# Side-chain edits in a minibinder against a sigma-70 region 4 protein

The target was an RNA polymerase sigma-70 region 4 domain-containing protein.

Target sequence, possibly a single domain of it: MGIKQELKDLKNLNNLIKVMESENMIEIVEDLTKRKNETIAKIYNLNDSELIEIMLLRHFDGLTWDEISSKTGFSKSKLMTLNKRAMDKLKS

Starting binder sequence: SRRAFISSLKRGLLAFARVADRARRESRRGRPVSPGEFARRSLDALAPLLREQGPERANSAARIIEQAFKEDPGITPDDVTRRIARAFKA

Structure prediction before any mutation:
């Protein structure tokens, strides 16, 4: 599975964990949490605070680029540059 | 085995979540997906993993998805996910 899909799944993983917890599906909660943490660790390995921040806001918190622009003060043009840099670094 | 089953269920639930997310985006853009079409897309996404469980479970999942949308066209993907999870509890 590629990093692009891992990032897209991150928000969905968070939501699935909540649902599975409410259904007491403990084994699947542990497995989903492990996968979530593996993806988050890759984001932190970017080792660049601006890249980490925008990747978490985009993929963990599920914000739109407009919302991220408002929250960080970064222009959408800068966000696209940061996103390309982050994606290039995350691709092996 | 139990681990193989959990892995398959996880993949199936994530595949369903992607279908649901795409359908929500289409609806926000003024192109709502009918319950029947959503059920079909959901079953297509689940088909590889359901083949591992046999036709009985595949038919049961299809009935759950279709019935959920028939009863409540506004049902959330989370509630459909809960129904699928309950159907696969041992």
């Amino acid at each position: 599975m590629g990093i692009k899909q891992e990032l897209k799944d991150l928000k969905n993983l968070n939501n699935l964990i909540k649902v599975m917890e409410s259904e007491n599906m403990i084994e699947i909660v542990e497995d989903l949490t492990k996968r979530k943490n593996e993806t988050i660790a890759k984001i932190y390995n970017l080792n660049d605070s601006e890249l980490i921040e925008i990747m978490l806001l985009r993929h963990f918190d599920g914000l739109t680029w407009d919302e991220i622009s408002s929250k960080t003060g970064f222009s959408k043009s800068k966000l696209m540059t940061l996103n390309k840099r982050a994606m290039d670094k995350l691709k092996s | 085995s139990r681990r193989a089953f959990i892995s398959s269920l996880k993949r199936g639930l994530l595949a369903f979540a992607r279908v649901a997310d795409r359908a929500r985006r289409e609806s926000r853009r003024g192109r709502p997906v009918s319950p029947g079409e959503f059920a079909r897309r959901s079953l297509d996404a689940l088909a590889p993993l359901l083949r591992e469980q046999g036709p009985e479970r595949a038919n049961s999942a299809a009935r759950i998805i279709e019935q959920a949308f028939k009863e409540d066209p506004g049902i959330t993907p989370d509630d459909v996910t809960r129904r699928i999870a309950r159907a696969f509890k041992a």

All structures and changes in binding described here were computed, and none was measured.

## Contacts along helices 1 and 4

The first variant changed R to D at position 11, in binder helix 1, where the arginine had no consistent contact with the target. Under this edit, predicted affinity held roughly steady. D11 formed a salt bridge with target R35, while binder R18 lost its contact with target Q5, so gain and loss may have offset each other. The starting design remained the reference, the best design so far and the basis for the next edit.

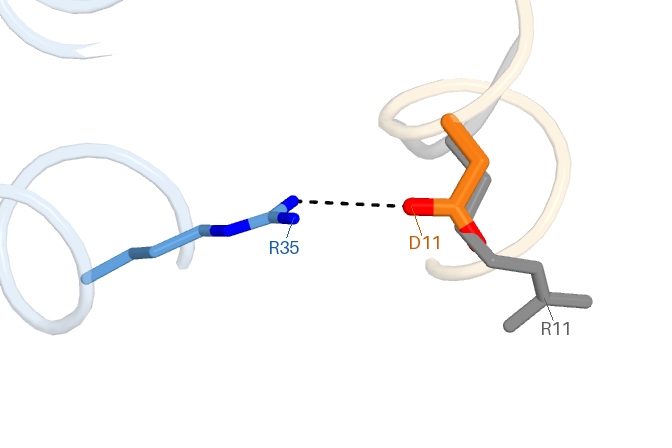
R to D at binder position 11 near target R35, with the old side chain gray, the new one orange and target residues blue. These views use one predicted model apiece and draw its polar contacts as dashes; the text follows the consensus of the predictions, so the two can differ.

Next came L to R at position 14, a helix 1 leucine that lay against target D9, L13 and L16. My reading of the prediction was that this greatly weakened binding. The variant could not be placed on the target with confidence. Although target D9 offered a possible charge partner, burying arginine beside the leucines probably cost too much.

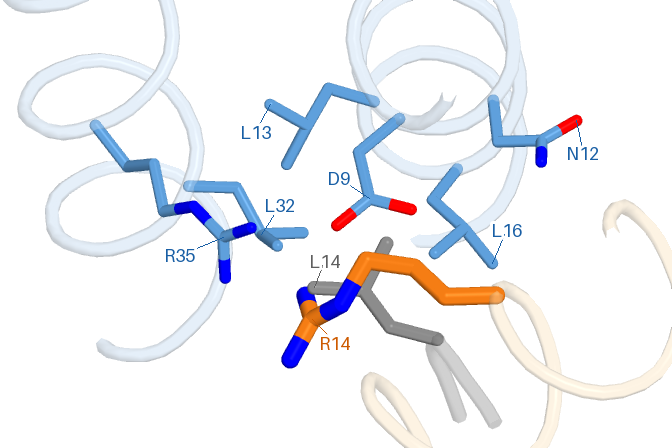
L to R at binder position 14, overlaid on the reference pose, with target D9, N12, L13, L16, L32 and R35.

On helix 4, R to E at position 82 replaced a side chain that rested on target E23. The computed verdict was sharply reduced binding. No reliable arrangement of the complex emerged, but repulsion between the new glutamate and target E23 was a likely cause.

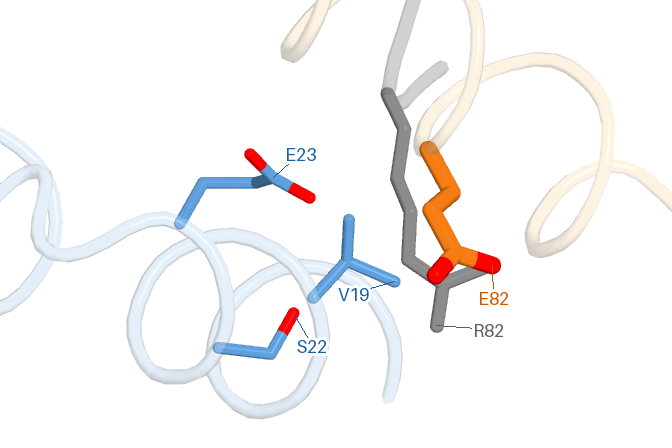
R to E at binder position 82, with target V19, S22 and E23.

Back on helix 1, A to D at position 17 altered a small residue touching target N12. Once this edit was made, the binder was predicted to grip more loosely than the reference. Its placement was uncertain. A short carboxylate may have shed water there without finding a good partner, and aspartate is also a poor helix former.

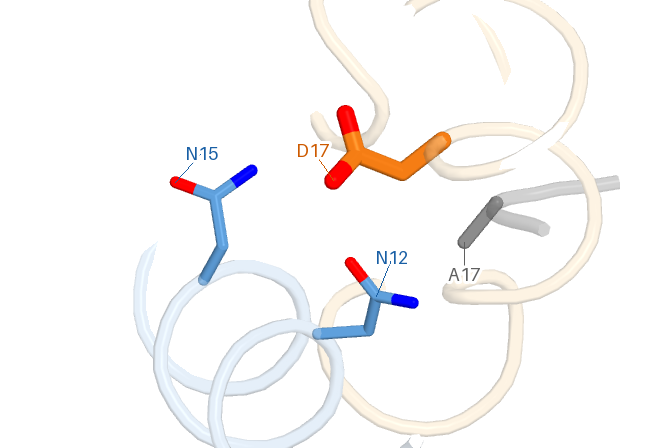
A to D at binder position 17, overlaid on the reference pose, with target N12 and N15.

R to H at position 2, near the start of helix 1, replaced an arginine that lay along target E27 and formed a salt bridge with it. When histidine was introduced, the modelled complex was much weaker, with no well-defined geometry. Being shorter and mostly neutral, histidine presumably could not maintain that bridge.

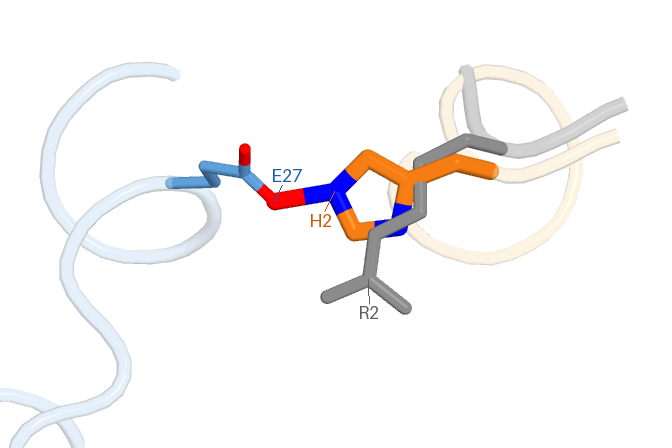
R to H at binder position 2, with target E27.

L to Y at position 13 changed the helix 1 residue that met target L16 and M20. This rendered the binder far less potent in predicted binding and left its docking unresolved. The bulky ring and polar hydroxyl probably fitted poorly on a nonpolar patch that had accommodated leucine.

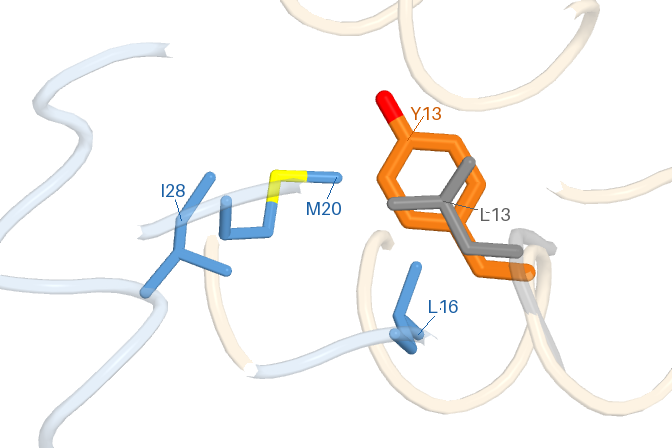
L to Y at binder position 13, with target L16, M20 and I28.

A to S at position 85 added a hydroxyl to the helix 4 alanine that sat on target M20. Under this edit, computed affinity fell steeply. There was no trustworthy structure to inspect, though a hydroxyl pressed against methionine could have been left without a good hydrogen-bond partner.

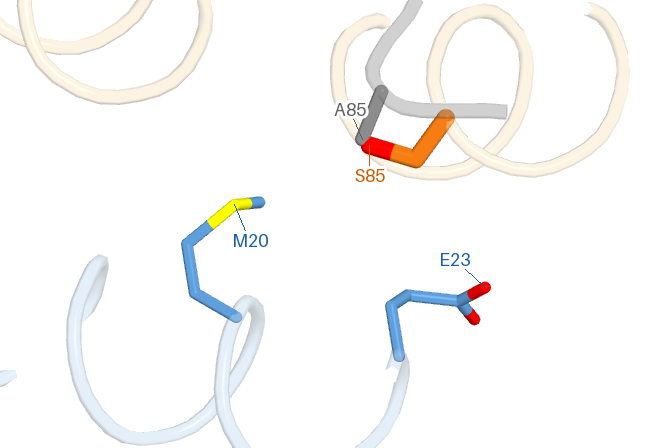
A to S at binder position 85, overlaid on the reference pose, with target M20 and E23.

I to K at position 6 replaced a helix 1 isoleucine in contact with target E27 and I28. I took the prediction to mean much weaker binding. The binder found no convincing position, and the result suggested that nonpolar contact with target I28 mattered more than a possible charge pair with target E27. The starting design was still the reference.

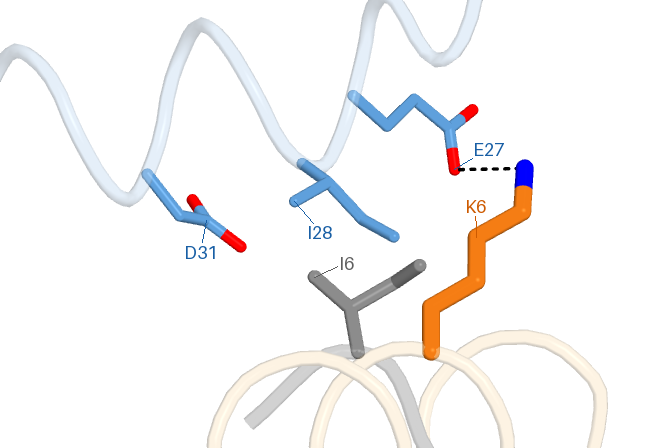
I to K at binder position 6, with target E27, I28 and D31.

## Helix 3 and the edge of the interface

N to A at position 59 fell in helix 3, where the asparagine made no persistent contact with the target. The predicted verdict was greatly improved binding, and this variant became the reference. A59 made no persistent contact either, so the interface did not explain the gain. Alanine favors helices much more than asparagine does and may have steadied the binder's fold.

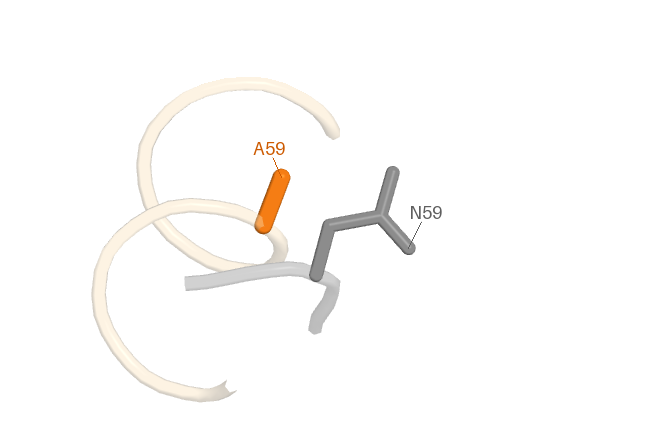
N to A at binder position 59, with no target residue close enough to be drawn.

R to D at position 11 was then made with A59 in place, the arginine again lacking a regular target partner. With this edit, the binder was expected to hold the target far more loosely than the reference did. No dependable bound structure resulted, and the contacts did not reveal why a previously neutral edit now cost so much. Its effect apparently depended on the surrounding design.

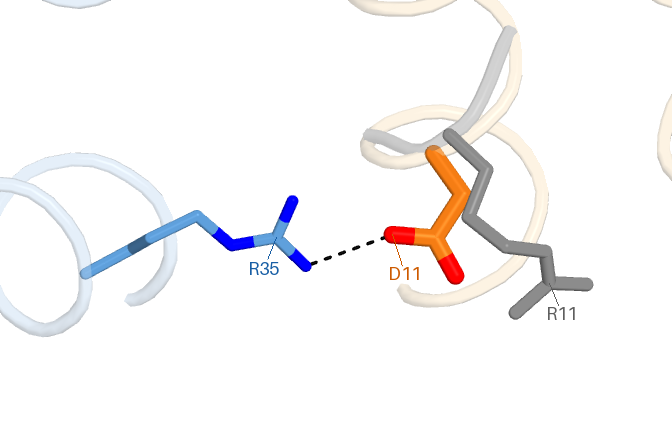
R to D at binder position 11, with target R35.

## The face toward target D9, M20 and E27

I to F at position 6 replaced an isoleucine that now touched target D31 as well as E27 and I28. When phenylalanine was introduced, the predicted complex was far weaker and its arrangement uncertain. Taken with the lysine variant, this suggested that the site needed a compact shape as well as nonpolar character.

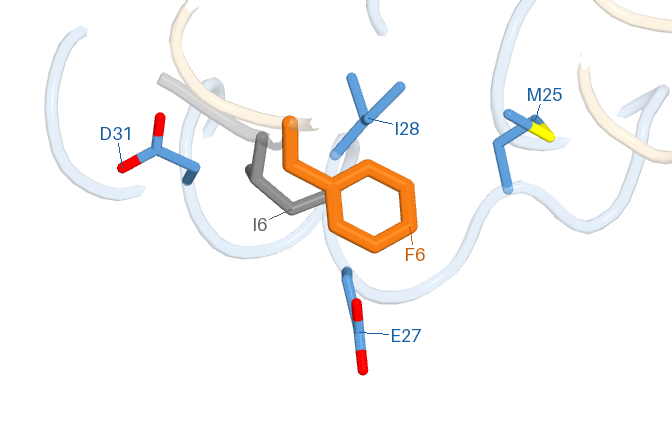
I to F at binder position 6, with target M25, E27, I28 and D31.

R to K at position 2 kept the positive charge on the residue that touched and bridged to target E27. The edit rendered the binder much less potent in computed binding, with no clear docking position. Charge alone seemed insufficient, perhaps because lysine lacks arginine's reach and its ability to make paired hydrogen bonds with a carboxylate.

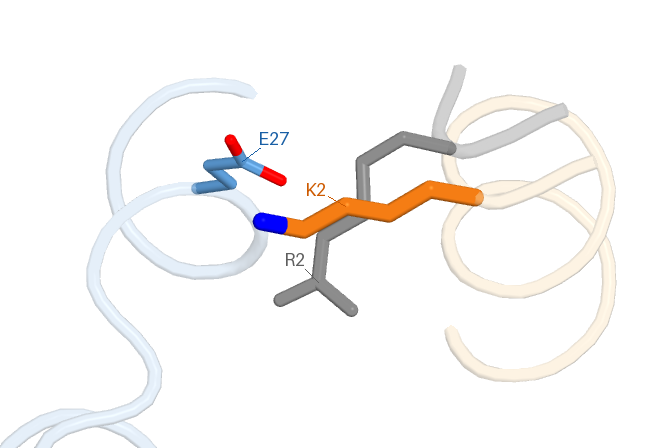
R to K at binder position 2, with target E27.

R to I at position 2 exchanged that same partner of target E27 for a branched hydrocarbon. Under this edit, predicted affinity dropped a long way. New contacts could not be assigned reliably, but isoleucine cannot form a salt bridge. Like histidine and lysine, it pointed to a specific need for arginine.

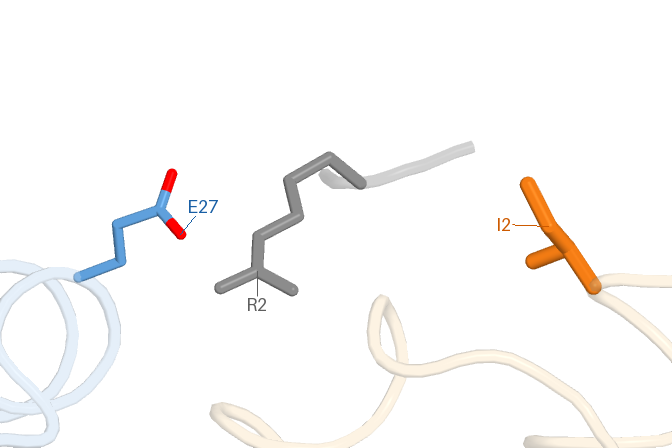
R to I at binder position 2, overlaid on the reference pose, with target E27.

A to S at position 85 was repeated in the A59 reference, where the alanine met target M20 and E23. My reading was again a large loss of predicted binding. The complex was poorly defined, and the agreement between the two backgrounds supported the idea that this spot disfavored a polar group.

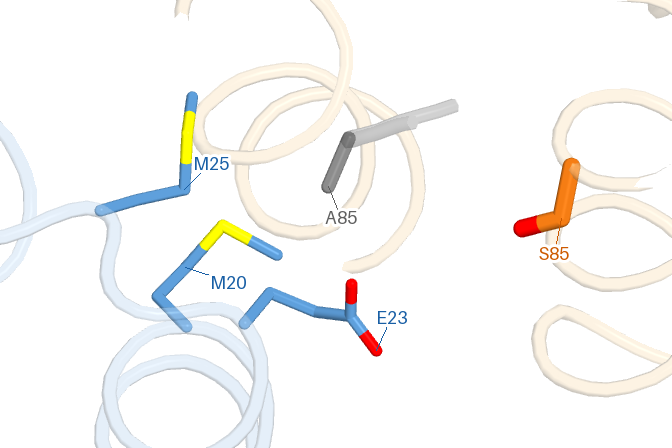
A to S at binder position 85, overlaid on the reference pose, with target M20, E23 and M25.

R to Y at position 18 removed a helix 1 arginine that touched target Q5 and formed a salt bridge with target D9. The modelled verdict was severely reduced binding. Tyrosine's contacts could not be established, but losing the charge pair was the simplest explanation. The reference still carried only the edit at position 59.

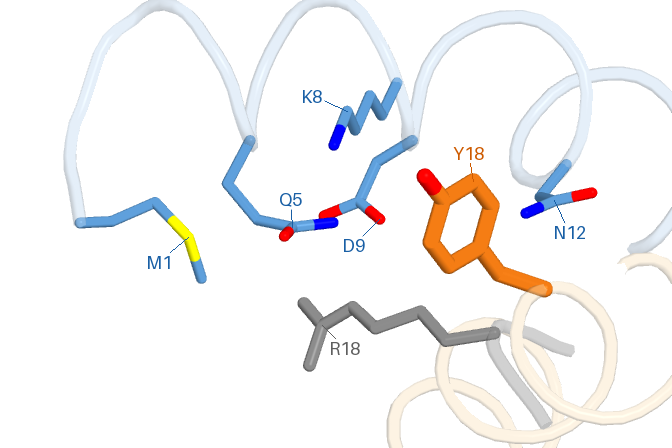
R to Y at binder position 18, overlaid on the reference pose, with target M1, Q5, K8, D9 and N12.

## The middle of helix 1 and the length of helix 4

K to V at position 10 replaced a helix 1 lysine that lay against target D31 and L32, with a salt bridge to D31. Once this edit was made, the binder was predicted to grip more tightly than the reference, and the variant took over that role.

V10 touched target I28, D31, L32 and R35. Elsewhere, binder S7 gained a hydrogen bond to target R35, binder R82 reached target V19, and binder R11 came close to the like charge of target R35. Contacts were lost between binder L13 and target M20, binder T81 and target V19, and binder A85 and target E23. The smaller side chain may have let the helices settle differently, with nonpolar packing outweighing the lost salt bridge.

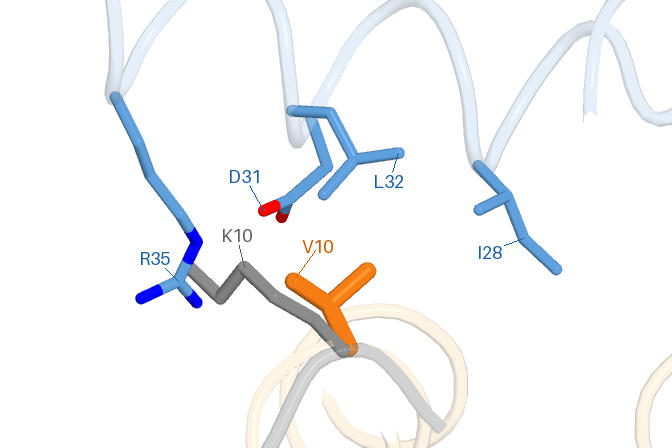
K to V at binder position 10, with target I28, D31, L32 and R35.

T to K at position 81 changed a helix 4 threonine that by now only grazed target L16, V19 and M20. When lysine was introduced, the computed complex was much weaker, and the edit was not kept. K81 lay against target L16, while binder D78 lost its hydrogen bond to target N15. A long, charged side chain probably crowded this nonpolar patch and disturbed its neighbor.

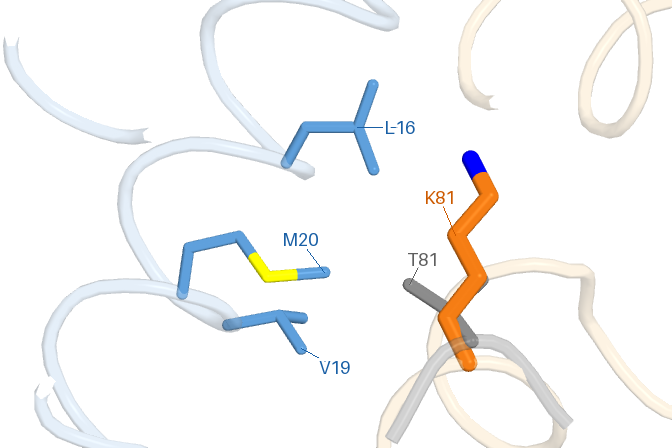
T to K at binder position 81, with target L16, V19 and M20.

K to M at position 89, near the end of helix 4, replaced a lysine whose only contact in the reference was target M25. This rendered the binder more potent in predicted binding, and the variant became the reference. M89 kept that contact and added target I28. Methionine offers similar reach without the charge, which likely suited these nonpolar partners.

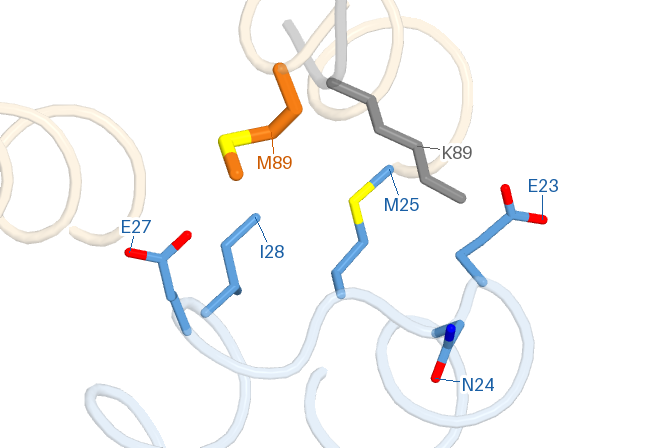
K to M at binder position 89, with target E23, N24, M25, E27 and I28.

A to K at position 17 lengthened the helix 1 side chain facing target N12. Under this edit, expected affinity stayed about level, and the reference was retained. K17 touched target N12 and L16 and hydrogen-bonded to target N15. The site accepted lysine better than it had aspartate, but the added contacts may only have repaid the cost of ordering a flexible chain.

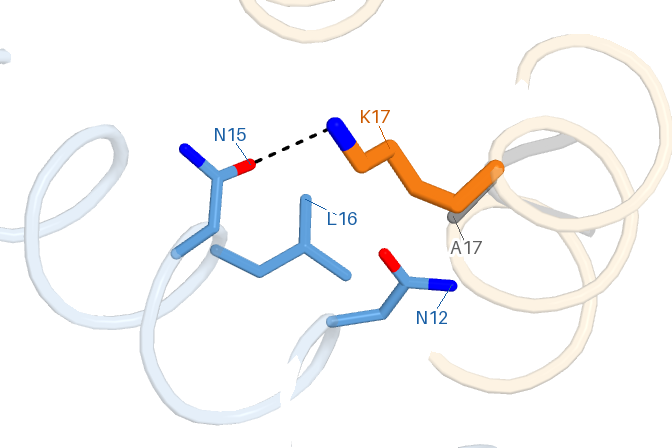
A to K at binder position 17, with target N12, N15 and L16.

## The interface as a whole

The best design combined N to A at position 59, K to V at position 10 and K to M at position 89. Its predicted binding was far better than that of the start, and its interface was modelled with confidence.

Final binder sequence: SRRAFISSLVRGLLAFARVADRARRESRRGRPVSPGEFARRSLDALAPLLREQGPERAASAARIIEQAFKEDPGITPDDVTRRIARAFMA

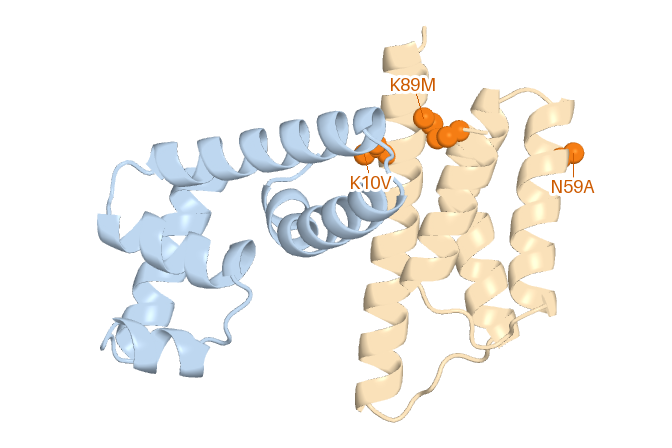
The whole final complex, with the target pale blue, the binder pale orange and side chains that differ from the start as orange spheres.

The predictions favored a nonpolar, nonaromatic center contributed by helices 1 and 4. Binder I6 and V10 covered the region around target I28 and L32, binder L13 and L14 met target L16, and binder A85 fitted against target M20. Binder M89 extended this surface to target M25 and I28. Away from the interface, alanine was preferred to asparagine at binder position 59, possibly for helix stability.

Around that center, they favored arginines facing the target's acids: binder R2 with target E27, binder R18 with target D9, and binder R82 with target E23. Binder R86 also bridged to target E23 but was never varied. Binder position 17 accepted either alanine or lysine.

The predictions argued against positive charge at binder positions 6, 14 and 81, negative charge at 17 and 82, aromatic rings at 6, 13 and 18, and a hydroxyl at 85. Aspartate at 11 was disfavored once A59 was present, and at position 2 even lysine was a poor substitute for arginine.